The target was Sm D2, a small nuclear ribonucleoprotein from Parabasalia, whose family helps build the core of the spliceosome. The site was a largely hydrophobic surface of strands, bordered by short helical turns and loops, and the binder was a 91-residue minibinder.

Target sequence: MTEDPQPEDSMEPSEMTNLQTGPMAPIVKAVYDKEPLLIALRSNRKLYGYIKAVDRHWNMILEHVIEITPTPAKPGQPAAAPIQRRINRLFLRGDNVICIYPNPKPIENSA

Starting binder: NKSEKKRRRRIGEKIKPKIRKLFGNDIIFSENFLNEVVEIIVKYSPEEAPEKVEKIFNDGVSIIFKGEPELIKKYKKKGKILKKLIEKALQ

Co-folded model of the target and the binder:
């Protein structure tokens, strides 16, 4: 029987240390360093924000999020600016995540 | 369903660590996306699957990094290596 993380395990150094030695290490580093990440979602949306908590299933609590939704260009018309939405805090299910870019280019704040 | 599940597991155990090593700290893929790569490999022939994975990856990069041609170029180079990695793994 595999022991699942307990509620307090998100605070335990051994749990974060285990993630630090695996493929999520750059994500864990960004959590500790309070650096923003770019998260690509399945709906061609992307999130620019700060991960407050993450588990081994990629479920996340995010803060200070800028959600970026592309606006499709119509033929013969100039491309519209993407739609940006600010979300103070967001629970993100891991099954919506395609990938994370841990060293994103900063997003210019237009709002 | 069980026989297909075993094939997905074997392919995943072979492919997923190689993909993670290729992209390192540049892109951290979710387990769900890596499972979709495995699904493509199971569904399509060994000649077709690598190109389909590259196309999906390249299309995603083009959407996410629209307006950043240097990043698109950088990641599409890794996409070509991804294609070759899958080709070799299926030999």
């Amino acid at each position: 029987m595999t022991e699942d993380p307990q509620p307090e395990d998100s605070m335990e150094p051994s749990e974060m240390t285990n993630l630090q030695t695996g493929p999520m290490a750059p994500i864990v580093k960004a959590v500790y360093d309070k650096e923003p990440l770019l998260i690509a979602l399945r709906s061609n949306r992307k999130l620019y924000g700060y991960i407050k908590a993450v588990d081994r299933h990629w479920n996340m609590i995010l803060e200070h999020v800028i959600e970026i939704t592309p606006t499709p260009a119509k033929p013969g018309q100039p491309a519209a600016a993407p739609i940006q939405r600010r979300i103070n805090r967001l629970f993100l299910r891991g099954d919506n995540v395609i990938c994370i870019y841990p060293n994103p280019k900063p997003i210019e704040n237009s709002a | 369903n069980k026989s297909e599940k075993k094939r997905r597991r074997r392919i995943g155990e072979k492919i997923k660590p190689k993909i993670r090593k290729l992209f390192g700290n540049d892109i951290i893929f979710s387990e769900n996306f890596l499972n979709e790569v495995v699904e493509i490999i199971v569904k399509y022939s060994p000649e077709e699957a690598p190109e389909k994975v590259e196309k999906i990856f390249n299309d995603g990069v083009s959407i996410i990094f629209k307006g950043e041609p240097e990043l698109i170029k950088k990641y599409k180079k890794k996409g070509k290596i991804l294609k070759k990695l899958i080709e070799k793994a299926l030999q």

All structures and changes in binding here were predicted by computation, and none was measured.

At the start, the binder's loop around I28 and S30 lay along the target strand running from I98 to Y101. The binder's third helix rested against target L38, A40, N44, K46 and Y101, while its second helix reached target R42.

## Step 1: I28→F

Here I28→F kept predicted binding steady. In the binder's loop, I28 had nestled against target P26, I27, W58 and P102. Phenylalanine traded the W58 contact for one with I100 and kept the backbone hydrogen bond to I100. The patch apparently accepted either hydrophobic shape, and the starting design remained the running best.

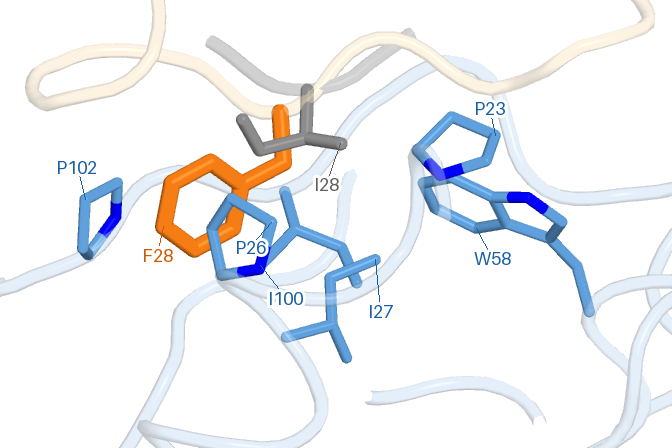
I28→F beside target P26, I27, W58, I100 and P102, with the old side chain in gray, the new one in orange and target residues in blue. The close-ups each come from a single predicted structure, whose polar contacts are dashed; the text follows the consensus of the predictions, so the two can differ.

## Step 2: F29→Y

Honestly, the F29→Y mutant looked like a big step backward in the prediction. F29, next along the loop, had leaned on target C99, but with tyrosine the binder could not be placed reliably. The added hydroxyl may have been hard to accommodate beside that nonpolar strand. F29 stayed.

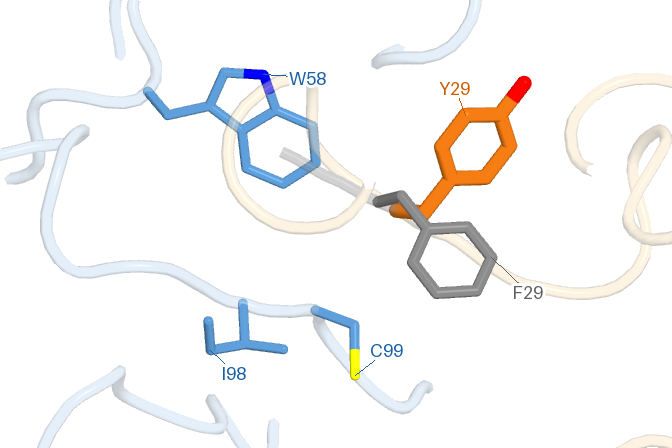
F29→Y near target W58, I98 and C99.

## Step 3: R20→Y

The way I see it, R20→Y was a heavy loss for predicted binding. R20, in the binder's first helix, had only grazed target P23, and the variant had no dependable bound structure. So faint a contact did not explain so large a drop. The substitution was discarded.

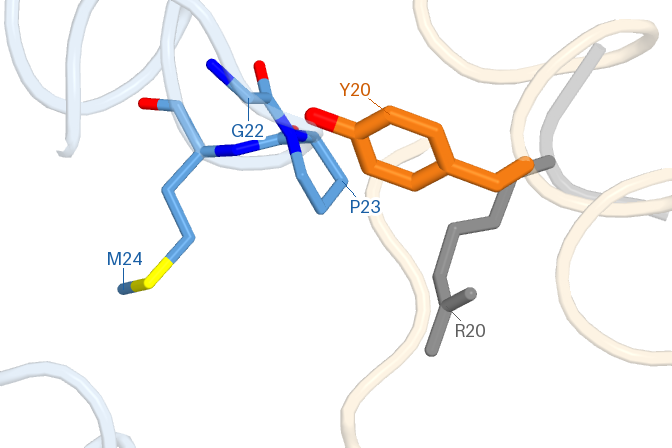
R20→Y near target G22, P23 and M24, with the variant laid onto the earlier design's pose.

## Step 4: F29→P

As for F29→P, the binder ended up binding far better in the model. Phenylalanine's contact with target C99 gave way to a light brush with W58, I98 and C99, while neighboring binder I28 gained contact with target I100. Binder N25 lost target P26, and binder E36 lost its salt bridge to R42.

Proline restricts the backbone, so it may have held the loop in a shape suited to the target strand, as neither aromatic residue could. This became the running best.

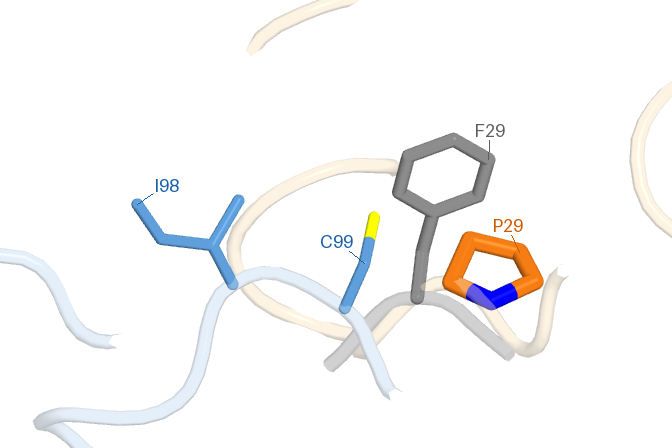
F29→P beside target I98 and C99.

## Step 5: K66→M

Here K66→M left predicted binding about level. The lysine, in a loop after the binder's third helix, had skimmed target T71 and A73, whereas methionine settled against P70. A nonpolar contact at this edge seemed to add little, and K66 stayed.

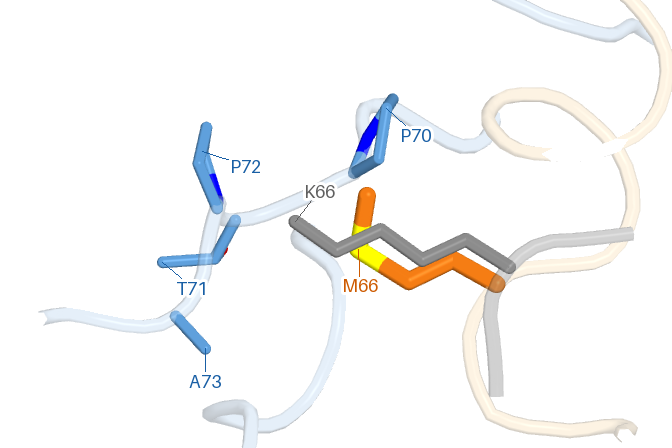
K66→M near target P70, T71, P72 and A73.

## Step 6: I28→K

Honestly, the I28→K mutant looked like a major setback for modelled binding. The loop isoleucine had sat among target P26, I27, W58, I100 and P102, and with lysine no trustworthy complex emerged. Burying a charge is costly, which probably explains why this patch took phenylalanine but not lysine. I28 was kept.

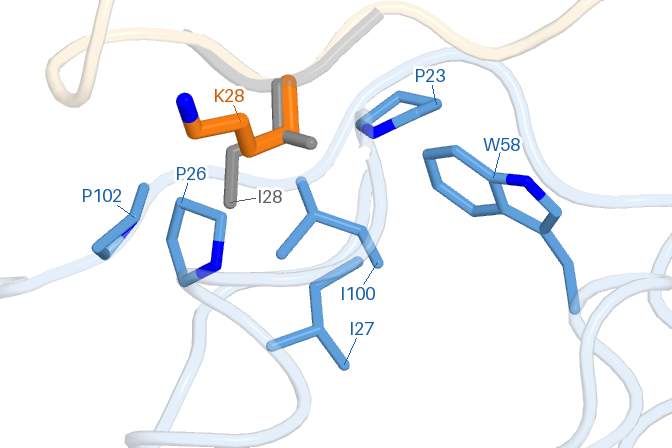
I28→K among target P26, I27, W58, I100 and P102.

## Step 7: E13→Q/N32→S

The way I see it, E13→Q/N32→S was a gain for predicted binding. Position 13, in the binder's first helix, had no lasting target contact before or after. In the second helix, N32 had hydrogen-bonded to the backbone of target D95. Serine bonded to R42 instead, and binder E36 recovered its salt bridge with that arginine.

The smaller polar side chain may have let the helix settle closer to R42, but neither substitution was tested alone, so the credit belonged to the pair. Both entered the running best.

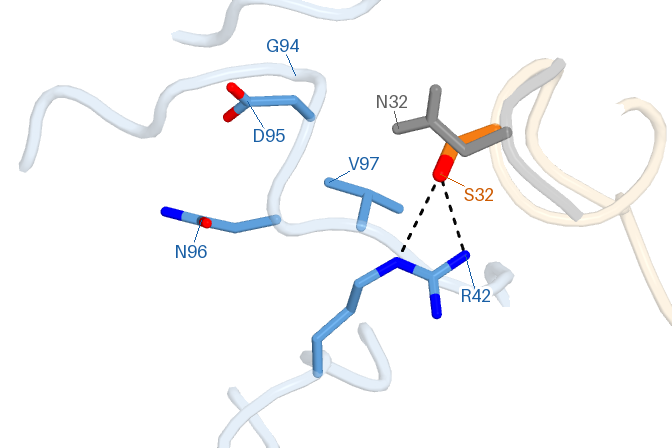
N32→S near target R42, G94, D95, N96 and V97.

## Step 8: F65→L

As for F65→L, the binder ended up with much weaker predicted binding. From the third helix, F65 had spanned target L38 and Y101, while leucine reached only Y101. Binder I27, I28 and I64 lost contact with target Y101, I100 and K46, respectively, and new contacts from S32 to R42 and D95 did not compensate. The broad ring probably helped seat the surrounding interface, and it stayed.

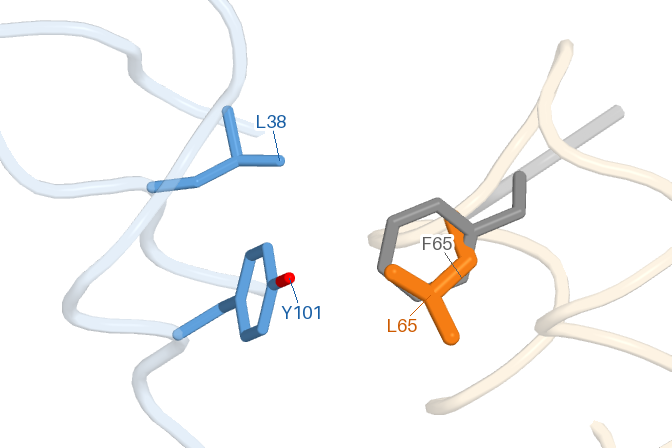
F65→L beside target L38 and Y101.

## Step 9: E36→P

Here E36→P sharply lowered predicted binding. The glutamate's salt bridge to target R42 vanished, and proline made no lasting contact in its place. Binder S32 also let go of R42, bonding to the D95 backbone instead, and binder I63 lost target N44. Besides removing the charge, proline likely disturbed the second helix. It was not carried forward.

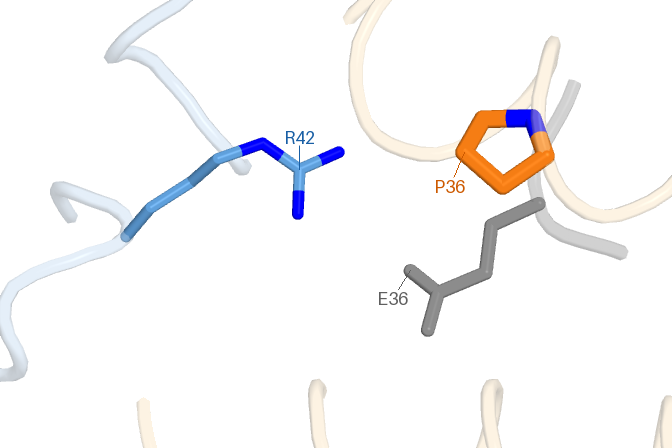
E36→P near target R42.

## Step 10: P29→F

Honestly, the P29→F mutant looked like a long step backward in the model. Proline had rested lightly by target W58, I98 and C99. With phenylalanine restored, the binder took a different pose, with the ring against target A53. That supported the idea that proline steadied the loop, and P29 remained.

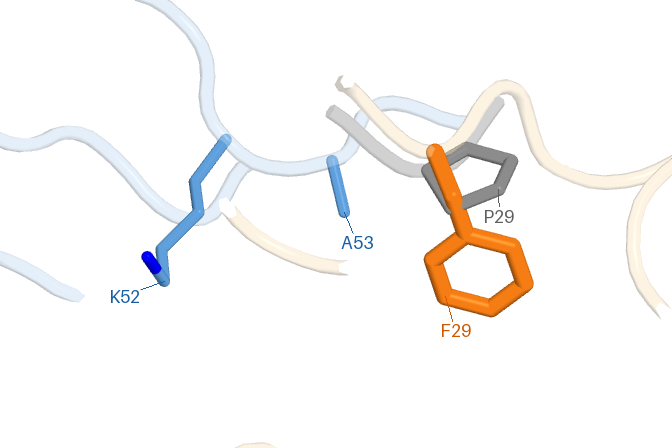
P29→F near target K52 and A53, with the old binder laid onto the new pose.

## Step 11: V61→P/F65→L

The way I see it, V61→P/F65→L was a severe loss for computed binding. In the third helix, V61 had just reached target Y101, and F65 had covered L38 and Y101. The variant found no convincing placement. Proline may have distorted the helix, but F65→L had already been very damaging alone, so proline's share was unclear. Neither was kept.

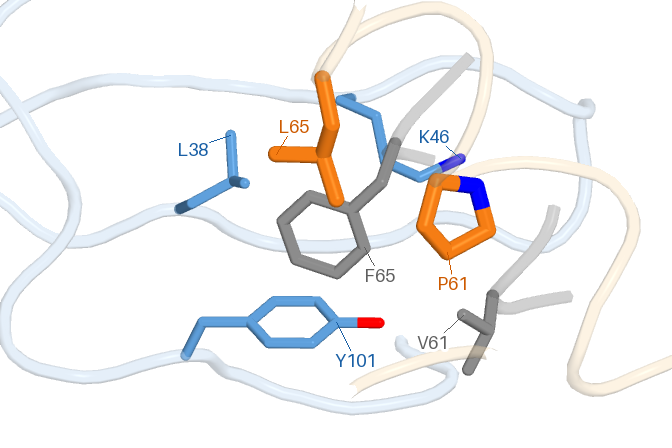
V61→P/F65→L near target L38, K46 and Y101.

## Step 12: E36→K

As for E36→K, the binder ended up binding worse in the prediction. Lysine gave up the salt bridge and put a positive charge near target R42. Binder F33 and I64 picked up target C99 and Y101, respectively, without making up the difference. The drop was smaller than with proline, plausibly because lysine suits a helix. E36 stayed.

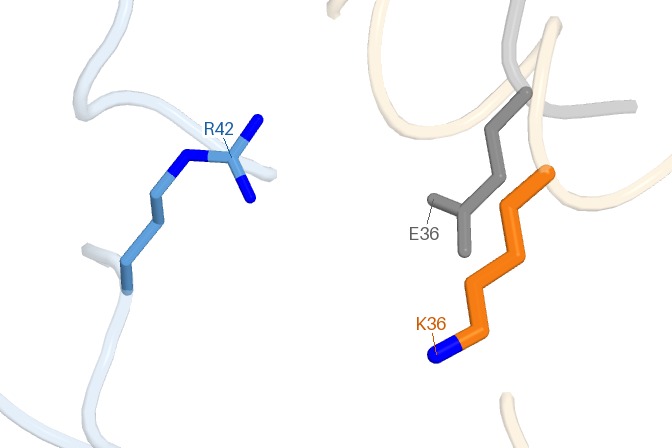
E36→K near target R42.

## Step 13: I28→F/I63→Q

Here I28→F/I63→Q held predicted binding roughly steady. F28 again lost target W58 but kept the rest of the patch and the backbone bond to I100. In the third helix, I63 had pressed against target N44, whereas glutamine only brushed N44 and P70. Since I28→F had been neutral earlier, glutamine was probably tolerated too. The running best did not change.

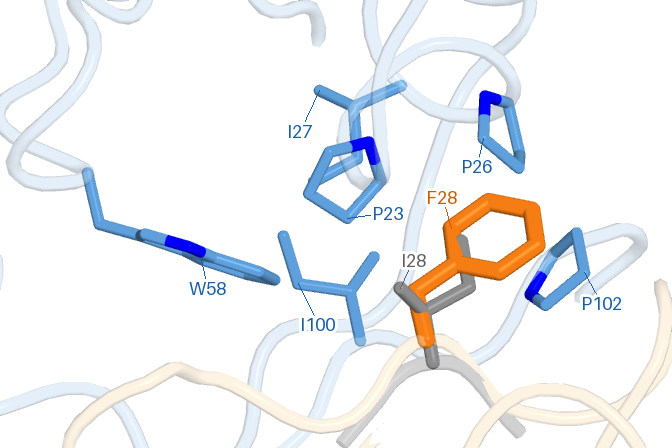
I28→F among target P26, I27, W58, I100 and P102.

## Step 14: E68→Y

Honestly, the E68→Y mutant looked like a serious setback for predicted binding. E68, in the loop after the third helix, had been in slight contact with target K105. Tyrosine grazed P106 instead, which binder L71 now met as well. Losing an acid near a lysine may have mattered, though these light contacts hardly explained the size of the drop. E68 was retained.

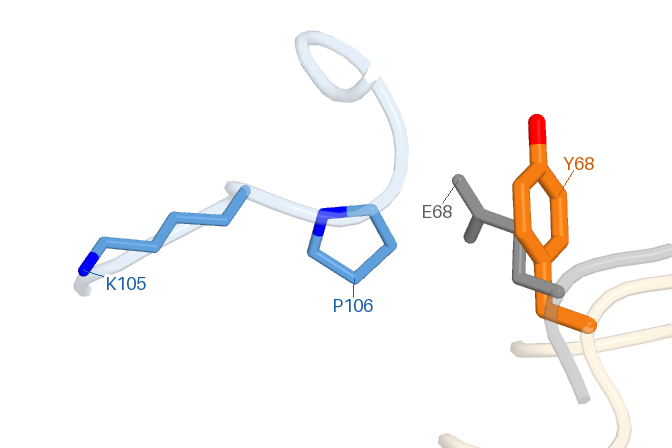
E68→Y near target K105 and P106.

## Step 15: I27→Y

The way I see it, I27→Y was a gain for modelled binding. In the binder's loop, I27 had touched target C99 and Y101, and tyrosine kept only C99. Elsewhere, binder N25, I63 and I64 gained contact with target P26, A40 and L38, respectively. Binder I64 stopped packing against K46, F65 lost L38, and Y75 lost Y101.

The larger ring may have nudged the binder into a better overall fit, since its own contacts did not account for the improvement. This became the running best.

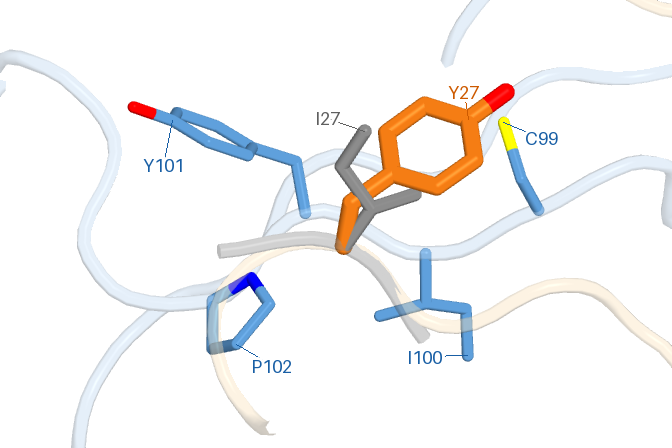
I27→Y beside target C99, I100, Y101 and P102.

## Step 16: I63→Y

As for I63→Y, the binder ended up far worse off in predicted binding. I63 now fitted against target A40, N44 and R45, and with tyrosine the model could not settle on a complex. Glutamine had seemed acceptable in an earlier design, so the likelier problem was a bulky, rigid ring rather than polarity. I63 stayed.

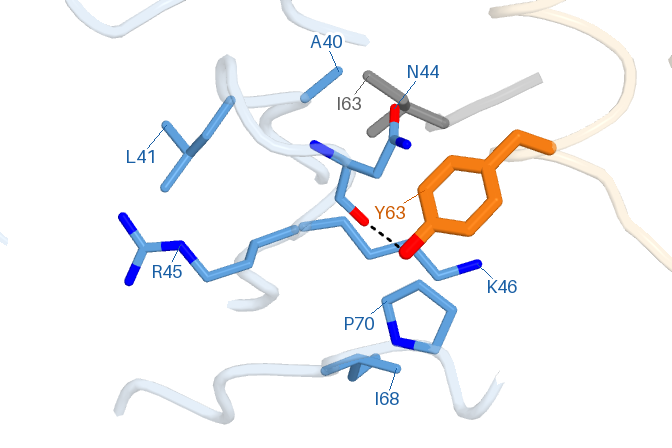
I63→Y near target A40, N44, R45 and K46.

## Step 17: S30→P

Here S30→P cut predicted binding drastically. S30 had tucked against target W58, V97 and I98, hydrogen-bonding to the backbone of V97 and I98 and pairing its own backbone with I98. The variant had no credible docked position. Proline lacks both a hydroxyl and a backbone NH, so it probably could not sustain that network. S30 was kept.

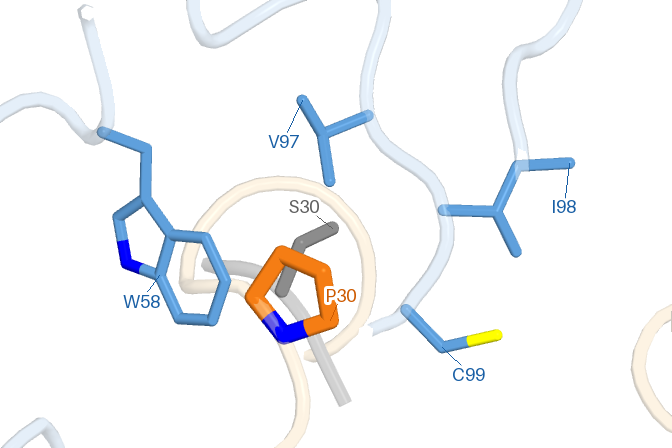
S30→P near target W58, V97, I98 and C99, with the variant laid onto the earlier design's pose.

## What the target wanted

The best design overall came from step 15 and carried E13→Q/I27→Y/F29→P/N32→S. Its predicted binding was far better than the starting design's, and its interface was modelled with confidence.

Final binder: NKSEKKRRRRIGQKIKPKIRKLFGNDYIPSESFLNEVVEIIVKYSPEEAPEKVEKIFNDGVSIIFKGEPELIKKYKKKGKILKKLIEKALQ

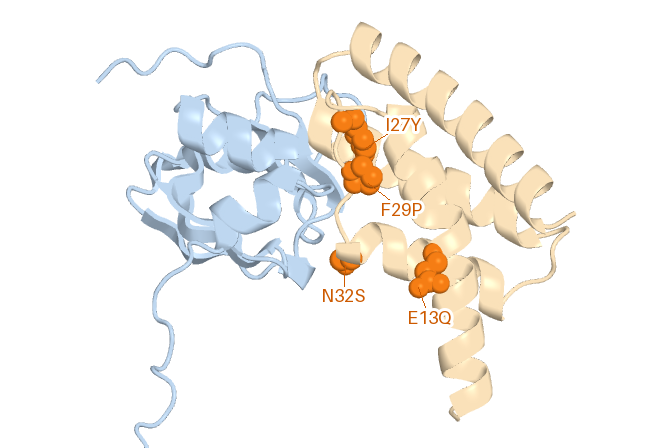
The whole final complex, with the target in pale blue, the binder in pale orange and side chains that differ from the start as orange spheres.

Above all, the predictions favored a binder loop hydrogen-bonded along the target strand at I98 and I100. That meant tyrosine at binder position 27 against target C99, a hydrophobic residue at 28 for the patch around target P26, W58 and P102, proline at 29, and serine at 30 with its hydrogen bonds intact.

The third helix supplied the other nonpolar surface, with a modestly sized residue at 63, I64 against target L38, A40 and Y101, and an aromatic ring at 65 on Y101. Around the edge, the favored design met positive charges with acids: binder E36 with target R42, and binder E68 with target K105, also a salt bridge in the final model. Binder S32, introduced together with Q13, hydrogen-bonded to R42, and binder R20 lay against target P23.

The predictions disfavored lysine at binder positions 28 and 36, aromatic rings at 29, leucine at 65, and tyrosine at 20, 63 or 68. Proline depended on its place: it was favored at 29, but strongly disfavored next door at 30 and within the helix at 36.